# Side-chain changes in an antibody Fv against a fibronectin-binding protein

The target was a fibronectin-binding protein from Paracoccaceae: MDKFRRGMLVALAALPLVQGAQAQGVGLSGAYVAYGLNPDGSAYQGDVTIIHAGQSVAMTWRIGNDTYRGEGTLEGRVLSVNWGDGQPVIYVVMPNGALHGTWADGTALEKLVPD

The starting Fv, numbered sequentially along each of VH and VL, was: VH: QVQLVQSGAEVKKPGASVKVSCKASGYTITNANLSWVRQAPGQGLEWMGVIDPEGDTKYAQKLQGRVTMTTDTSTSTAYMELRSLRSDDTAVYYCARNGFPIKGVWGQGTTVTVSS VL: DIQMTQSPSSLSASVGDRVTITCRASEDISRFLSWYQQKPGKAPKLLIYAASTLQTGVPSRFSGSGSGTDFTLTISSLQPEDFATYYCQQSNRGYTFGQGTKLEIK

In silico complex, binder last:
Amino acid sequence: MDKFRRGMLVALAALPLVQGAQAQGVGLSGAYVAYGLNPDGSAYQGDVTIIHAGQSVAMTWRIGNDTYRGEGTLEGRVLSVNWGDGQPVIYVVMPNGALHGTWADGTALEKLVPD
Amino acid sequence: QVQLVQSGAEVKKPGASVKVSCKASGYTITNANLSWVRQAPGQGLEWMGVIDPEGDTKYAQKLQGRVTMTTDTSTSTAYMELRSLRSDDTAVYYCARNGFPIKGVWGQGTTVTVSS
Amino acid sequence: DIQMTQSPSSLSASVGDRVTITCRASEDISRFLSWYQQKPGKAPKLLIYAASTLQTGVPSRFSGSGSGTDFTLTISSLQPEDFATYYCQQSNRGYTFGQGTKLEIK
Repeated sequence: MDKFRRGMLVALAALPLVQGAQAQGVGLSGAYVAYGLNPDGSAYQGDVTIIHAGQSVAMTWRIGNDTYRGEGTLEGRVLSVNWGDGQPVIYVVMPNGALHGTWADGTALEKLVPD
Repeated sequence: QVQLVQSGAEVKKPGASVKVSCKASGYTITNANLSWVRQAPGQGLEWMGVIDPEGDTKYAQKLQGRVTMTTDTSTSTAYMELRSLRSDDTAVYYCARNGFPIKGVWGQGTTVTVSS
Repeated sequence: DIQMTQSPSSLSASVGDRVTITCRASEDISRFLSWYQQKPGKAPKLLIYAASTLQTGVPSRFSGSGSGTDFTLTISSLQPEDFATYYCQQSNRGYTFGQGTKLEIK
């Protein structure tokens, strides 16, 4: 009768699905701390959430009060994410689970460390 | 190619409401925070509020429940409604994709005139 | 709301001058500070973000510095097209603007 019992746990169902995605060995779903360098070399820090299903990746950045969302594709160890300005953010997935990337057409850097 | 195109000028009487639209092209409206900013004649820029990609909002304290900001993802359009208009709400209203590192994109502005 | 105070409110300068505009935040905003230029009848134009990073296409005579509560916009050699009003904006909590600095060319 009640798949809404699972839906009654809407927030909790989302939490188990996030945990289940982490357990699926896809490796990218979860929370990260972003450590970045702007084009002028100045540093920034933020939080990133990744949702990874199949080849598709959705990312949310929170940097200061700003929130950004992007969607992209993981092919092998290369993640390419479009965040709405025509130039993608490109990450390499490192063996330790961190993501090392670049944005602003290669002039800025960003590292994502699992939280 | 990212653009924000706003609805046309409005003339309103005190006590009315106005709803300004802001259509995004070149991206999905929910890819970044979107702010609304107004500027009264001869005055500075005044931040009104922001709507985030999840539809959550934060408004400037001064506008205390007179303002509602929404998005319609299917049309890639944001809306700002200001209620209980007063003459000091006469201003140019802008939507702006928040100026984070790569691009600062502003709409062309919408003039709202509130007069008796 | 975080208050942003610009100084001076207006200034006059000659072509070629070095111009400095300051902005003070009412609380620590880290480097979440932008500078905008606005000419009459136009939407604001982003010049600098993250306190010191120059927006693409902005002339290198513009520079920004600071962190925490005190920030500076500098124009190293003023040009005739730099006549405008300049605003700082914090984006640490909300997106409040300074009151503006009107730059007039002598």

Every structure and outcome below came from computation, not from an assay.

1. VL N92K was classed as neutral for predicted affinity. In CDR-L3, the asparagine had grazed target N65, and the lysine only grazed target G64 and N65, finding no partner for its charge. The starting design remained the reference, the best so far and the basis for the next variant.

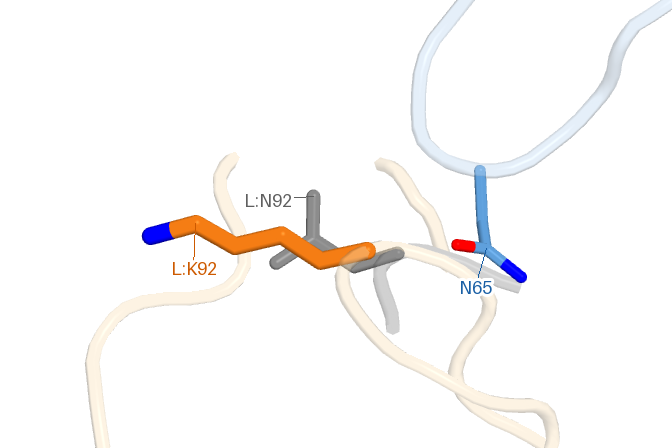
VL N92K beside target N65, with the old side chain gray, the new one orange and the target blue. Only one of the repeated predictions is pictured each time, with dashes for its possible hydrogen bonds; only those that persist from model to model count as bonds in the text.

2. All told, the VL Y95H variant was predicted to bind more weakly. The CDR-L3 tyrosine had rested against target N65 and D66 and hydrogen-bonded to D66. The shorter histidine may have been unable to do the same, but its placement was too uncertain to tell. Tyrosine was kept.

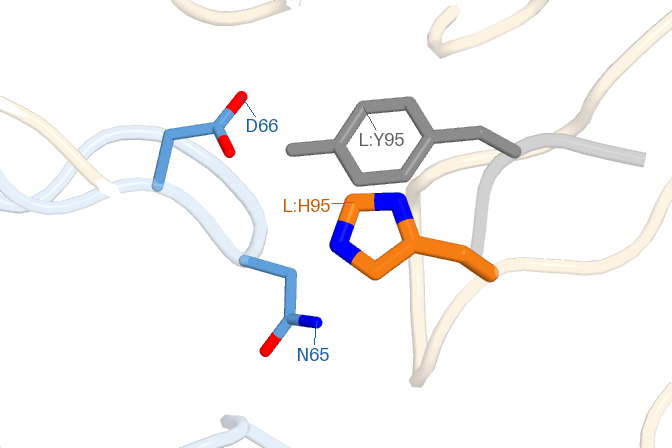
VL Y95H beside target N65 and D66.

3. VH P101N strengthened the modelled interaction. Like the proline, this CDR-H3 asparagine packed against target W103, but it also hydrogen-bonded to target Y68 through both backbone and side chain. Proline has neither a backbone NH nor a polar side chain, which may explain the gain. This variant became the reference.

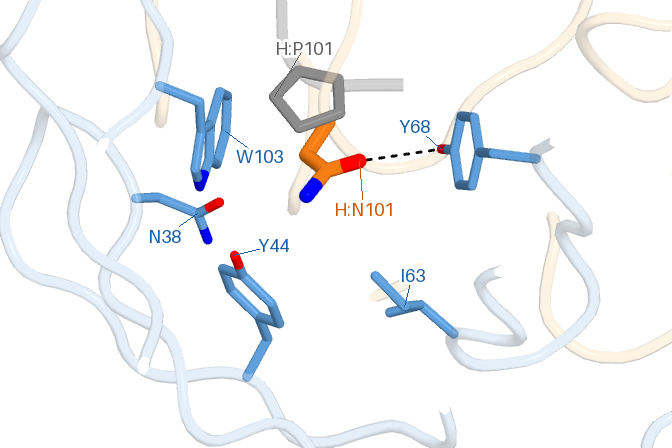
VH P101N among target N38, Y44, I63, Y68 and W103.

4. VL R31N was expected to make little difference to binding. The CDR-L1 arginine had skimmed target D40 and S42, whereas asparagine hydrogen-bonded to the backbone of target A43. That bond was apparently not enough on its own, and the reference stood.

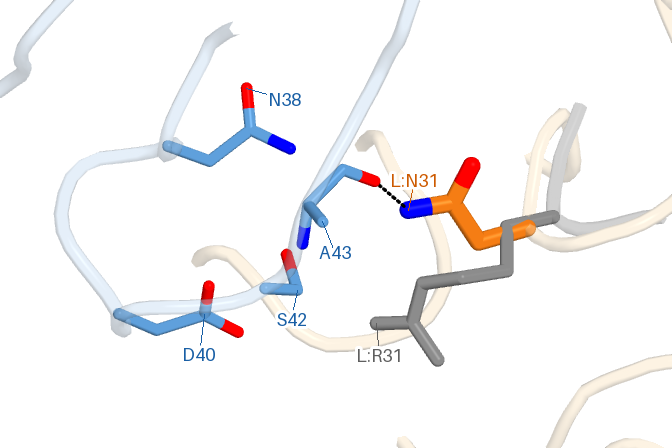
VL R31N near target N38, D40, S42 and A43.

5. VH K58I reduced predicted affinity. The CDR-H2 lysine had made no lasting contact, while isoleucine packed against target F4. The added hydrophobic contact did not explain the decline, and the change was dropped.

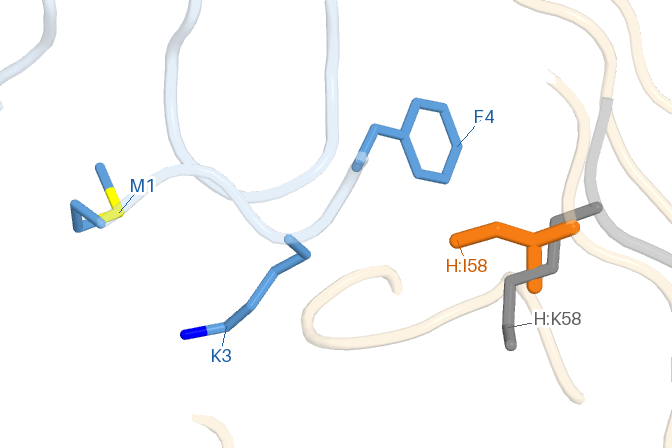
VH K58I near target M1, K3 and F4.

6. Overall, VH I102Y + VH K103R was computed to bind more weakly. In CDR-H3, isoleucine had lain against target Y68 and W83, but tyrosine kept only Y68. Arginine, like lysine, merely brushed target D85. The bulkier ring may have fitted poorly, although neither change was tested alone. Neither was kept.

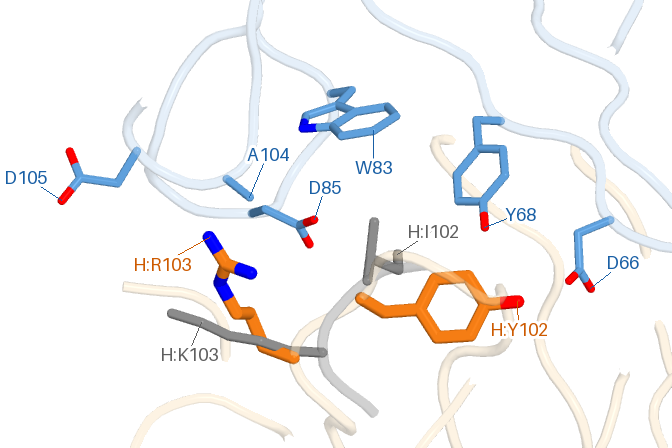
VH I102Y + VH K103R near target D66, Y68, W83 and D85.

7. VH N31D weakened the predicted interaction. The CDR-H1 asparagine had hydrogen-bonded to the backbone of target R69 through its own backbone and side chain, and packed against target W83 and G84. The variant could not be placed reliably. Aspartate lacks the amide's hydrogen-bond donor, a plausible cause, and asparagine stayed.

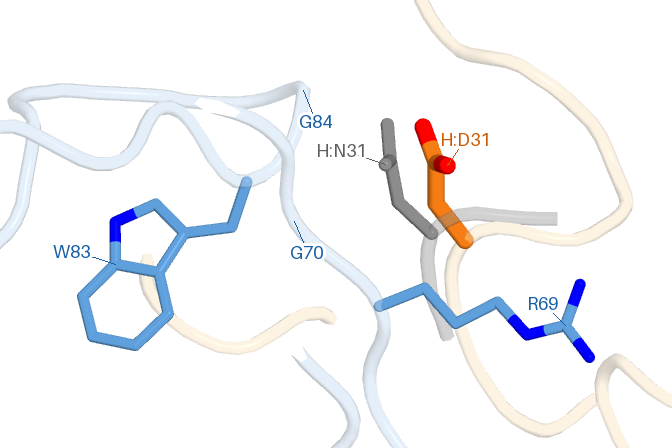
VH N31D beside target R69, G70, W83 and G84.

8. VH G99P + VH I102G was expected to impair binding. Proline, like the glycine before it, hardly met the target, while removing the isoleucine side chain gave up packing against target Y68 and W83. Lost packing or altered CDR-H3 flexibility could have been responsible, but the changes were not separated. Both were discarded.

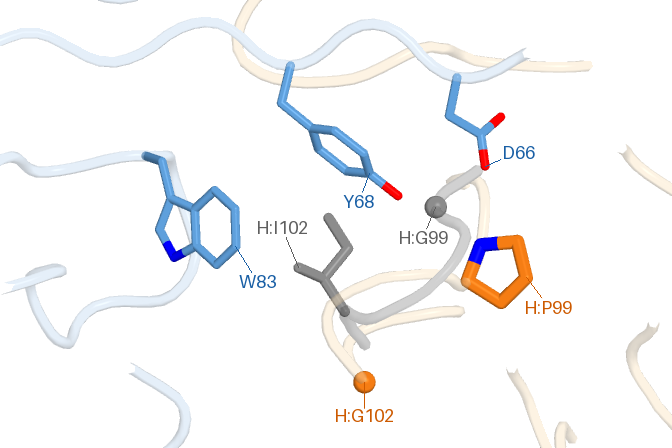
VH G99P + VH I102G near target D66, Y68 and W83.

9. VL R31N + VL T53V greatly enhanced predicted affinity. Asparagine again bonded to the backbone of target A43. In CDR-L2, valine gave up threonine's hydrogen bond to target D40 but extended its packing from target P39 and D40 to N38. Elsewhere, VL S91 and VL N92 gained backbone hydrogen bonds with target N65, while VH N101 lost its side-chain bond to target Y68. Since VL R31N alone had been neutral, valine appeared decisive, by itself or together with asparagine, perhaps because a nonpolar side chain suited the surface around target P39. Both changes entered the reference.

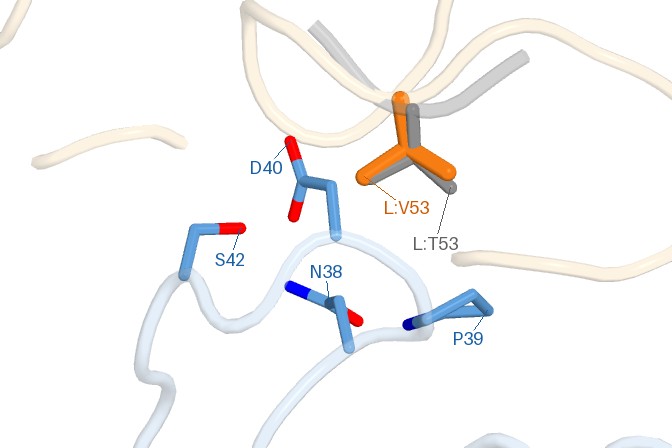
VL T53V beside target N38, P39, D40 and S42.

10. The VH N33K variant was predicted to bind more weakly. This CDR-H1 lysine preserved asparagine's hydrogen bond to the backbone of target N65 and its packing against target T67, but lost the backbone pairing with T67. Some VL contacts also vanished, suggesting that the longer side chain shifted the fit. The reference was unchanged.

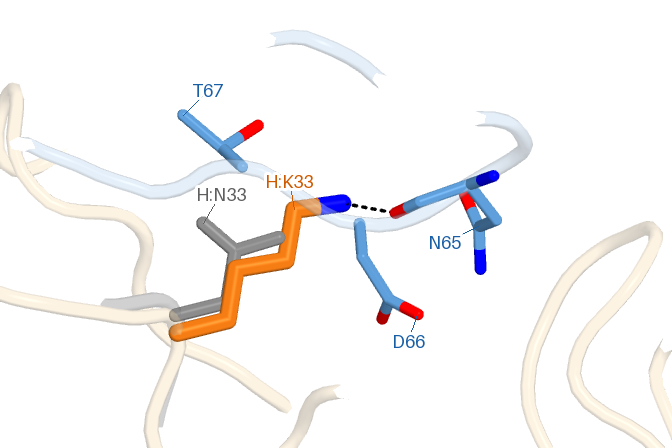
VH N33K beside target N65, D66 and T67.

11. VH N33S weakened the computed interaction. Serine kept the backbone pairing with target T67, but its side chain bonded to the backbone of T67 instead of target N65. It may have been too short to span the site as asparagine did, and it was not adopted.

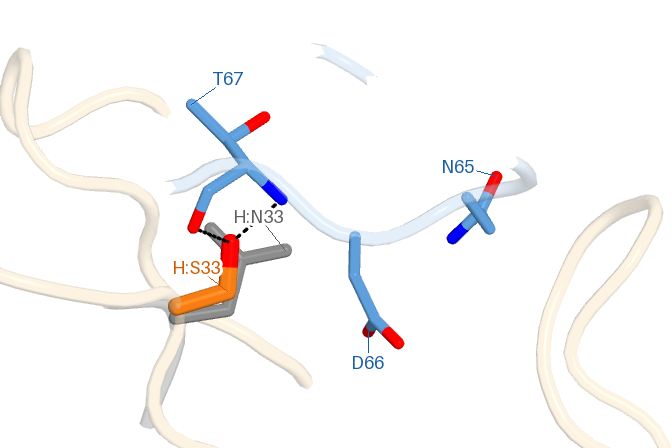
VH N33S beside target N65, D66 and T67.

12. VL N92R + VL Y95K was expected to impair binding severely. Arginine lost asparagine's backbone bond with target N65. Lysine formed a salt bridge with target D66, replacing tyrosine's packing against target N65 and its hydrogen bonds to both residues. Charge pairing apparently could not replace that close fit, though the blame could not be divided. Neither change was retained.

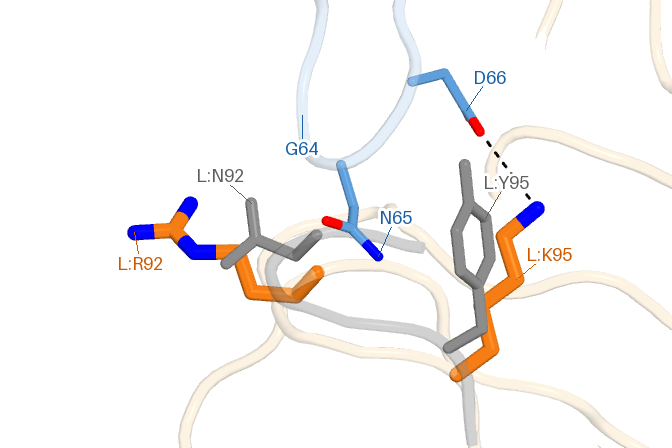
VL N92R + VL Y95K near target G64, N65 and D66.

13. VL Y49V was roughly neutral for predicted affinity. This framework tyrosine had made only glancing contact with target N38 and P39, and valine made no persistent contact. The ring thus seemed to contribute little, and the reference stood.

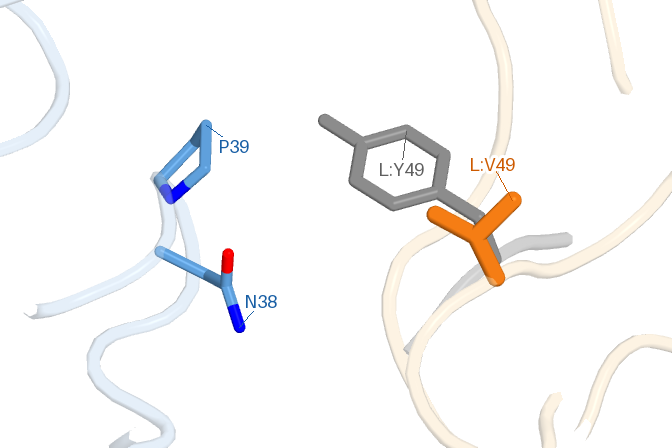
VL Y49V near target N38 and P39.

14. All told, the VL S91E variant was modelled as binding far more weakly. The CDR-L3 serine had shared a backbone hydrogen bond with target N65. Glutamate lost it, as did neighbouring VL N92, and brought a negative charge close to target D66. Repulsion probably disturbed the loop, and serine was kept.

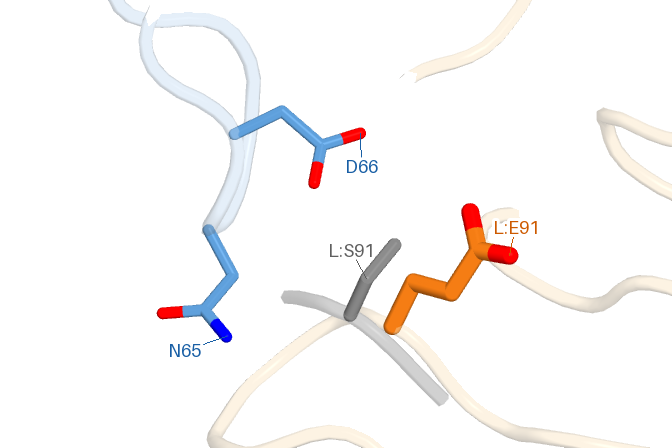
VL S91E beside target N65 and D66.

15. VH N33Q greatly weakened the predicted interaction. Glutamine retained asparagine's contacts and added others with target D66 and T67, so the local contacts did not explain the result. Elsewhere, VH R97 lost its hydrogen bond to target G84, and VH F100 its bond to target D66. With lysine and serine also unfavorable, asparagine's size and geometry seemed to suit the wider interface, and it stayed.

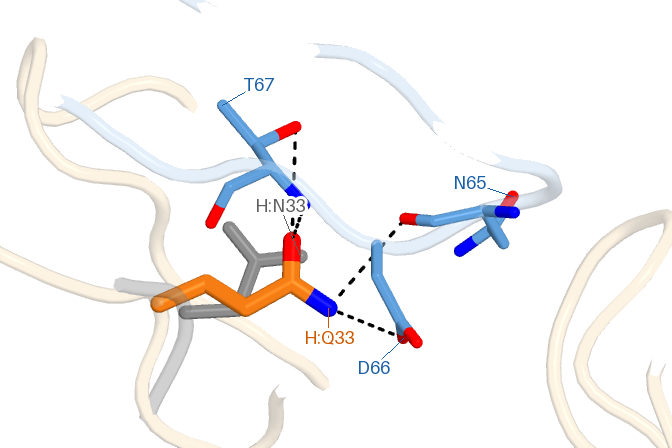
VH N33Q beside target N65, D66 and T67.

16. VL F32L was expected to improve binding. The CDR-L1 phenylalanine had packed against target I63 and G64, which leucine touched only lightly. Meanwhile, VH R97 exchanged its hydrogen bond to target G84 for a salt bridge with target D85. That exchange had also accompanied the neutral VL Y49V, so the contacts offered no clear explanation, though a smaller side chain may have eased crowding. This variant became the reference.

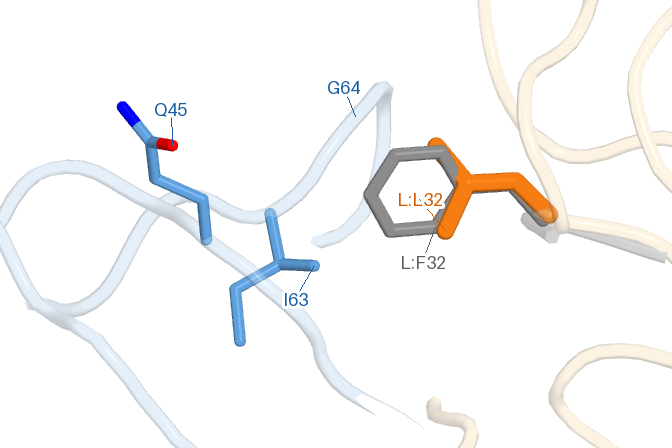
VL F32L near target Q45, I63 and G64.

17. VH N31D, tried on the new reference, sharply reduced predicted affinity. Asparagine had still bonded to the backbone of target R69 and rested against target W83, and the variant again had no dependable placement. The repeat supported the inference that this site needed a neutral amide, and the change was rejected.

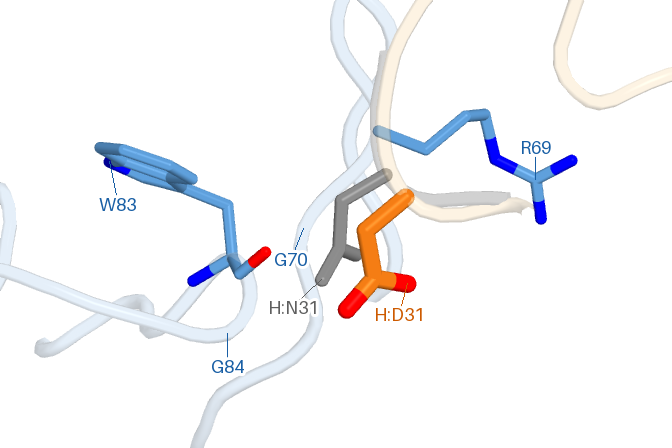
VH N31D laid onto the earlier design's pose, with target R69, G70, W83 and G84.

18. The VH I102T variant was predicted to bind about as well as the reference. Threonine kept isoleucine's contact with target Y68 but not W83, and VH R97 lost its salt bridge with target D85. Neither lost contact therefore seemed essential, and a smaller branched side chain appeared sufficient. Isoleucine was retained.

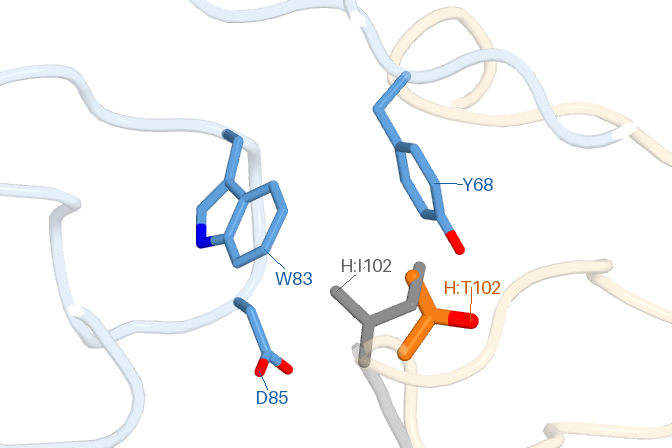
VH I102T near target Y68, W83 and D85.

The best design overall carried VH P101N + VL R31N + VL F32L + VL T53V and was predicted to bind far better than the start, with a confidently modelled interface.

Its sequence was: VH: QVQLVQSGAEVKKPGASVKVSCKASGYTITNANLSWVRQAPGQGLEWMGVIDPEGDTKYAQKLQGRVTMTTDTSTSTAYMELRSLRSDDTAVYYCARNGFNIKGVWGQGTTVTVSS VL: DIQMTQSPSSLSASVGDRVTITCRASEDISNLLSWYQQKPGKAPKLLIYAASVLQTGVPSRFSGSGSGTDFTLTISSLQPEDFATYYCQQSNRGYTFGQGTKLEIK

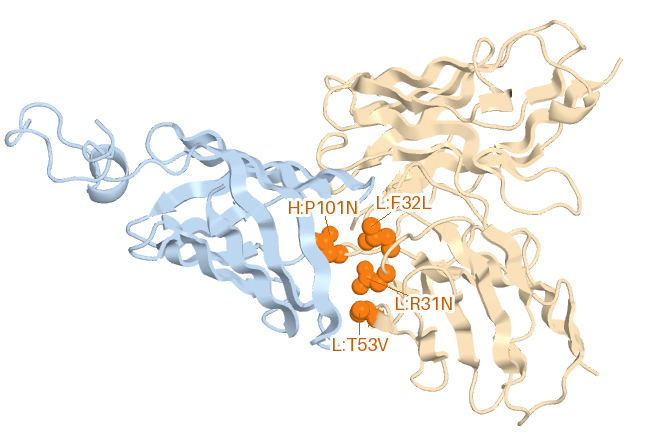
The final complex, with the target pale blue, the binder pale orange and side chains that differ from the start as orange spheres.

The predictions favored a binder that hydrogen-bonded to the target's backbone from N65 to R69. That called for asparagine at VH 31 and VH 33, tyrosine at VL 95 against target N65 and D66, and the backbones of VL S91 and VL N92 paired with target N65. CDR-H3 covered the target's aromatic surface: VH F100 met target Y44, I63 and W103, asparagine was preferred to proline at VH 101, and isoleucine or threonine at VH 102 lay against target Y68. Nearby, the predictions favored valine at VL 53 against target N38 to D40, together with asparagine at VL 31, and leucine over phenylalanine at VL 32.

They argued against acidic side chains at VH 31 or VL 91, longer or shorter ones at VH 33, histidine at VL 95 and isoleucine at VH 58. Paired changes that put basic residues into CDR-L3, or that included tyrosine or glycine at VH 102, also fared poorly. An added contact or salt bridge was not by itself a sign of stronger predicted binding.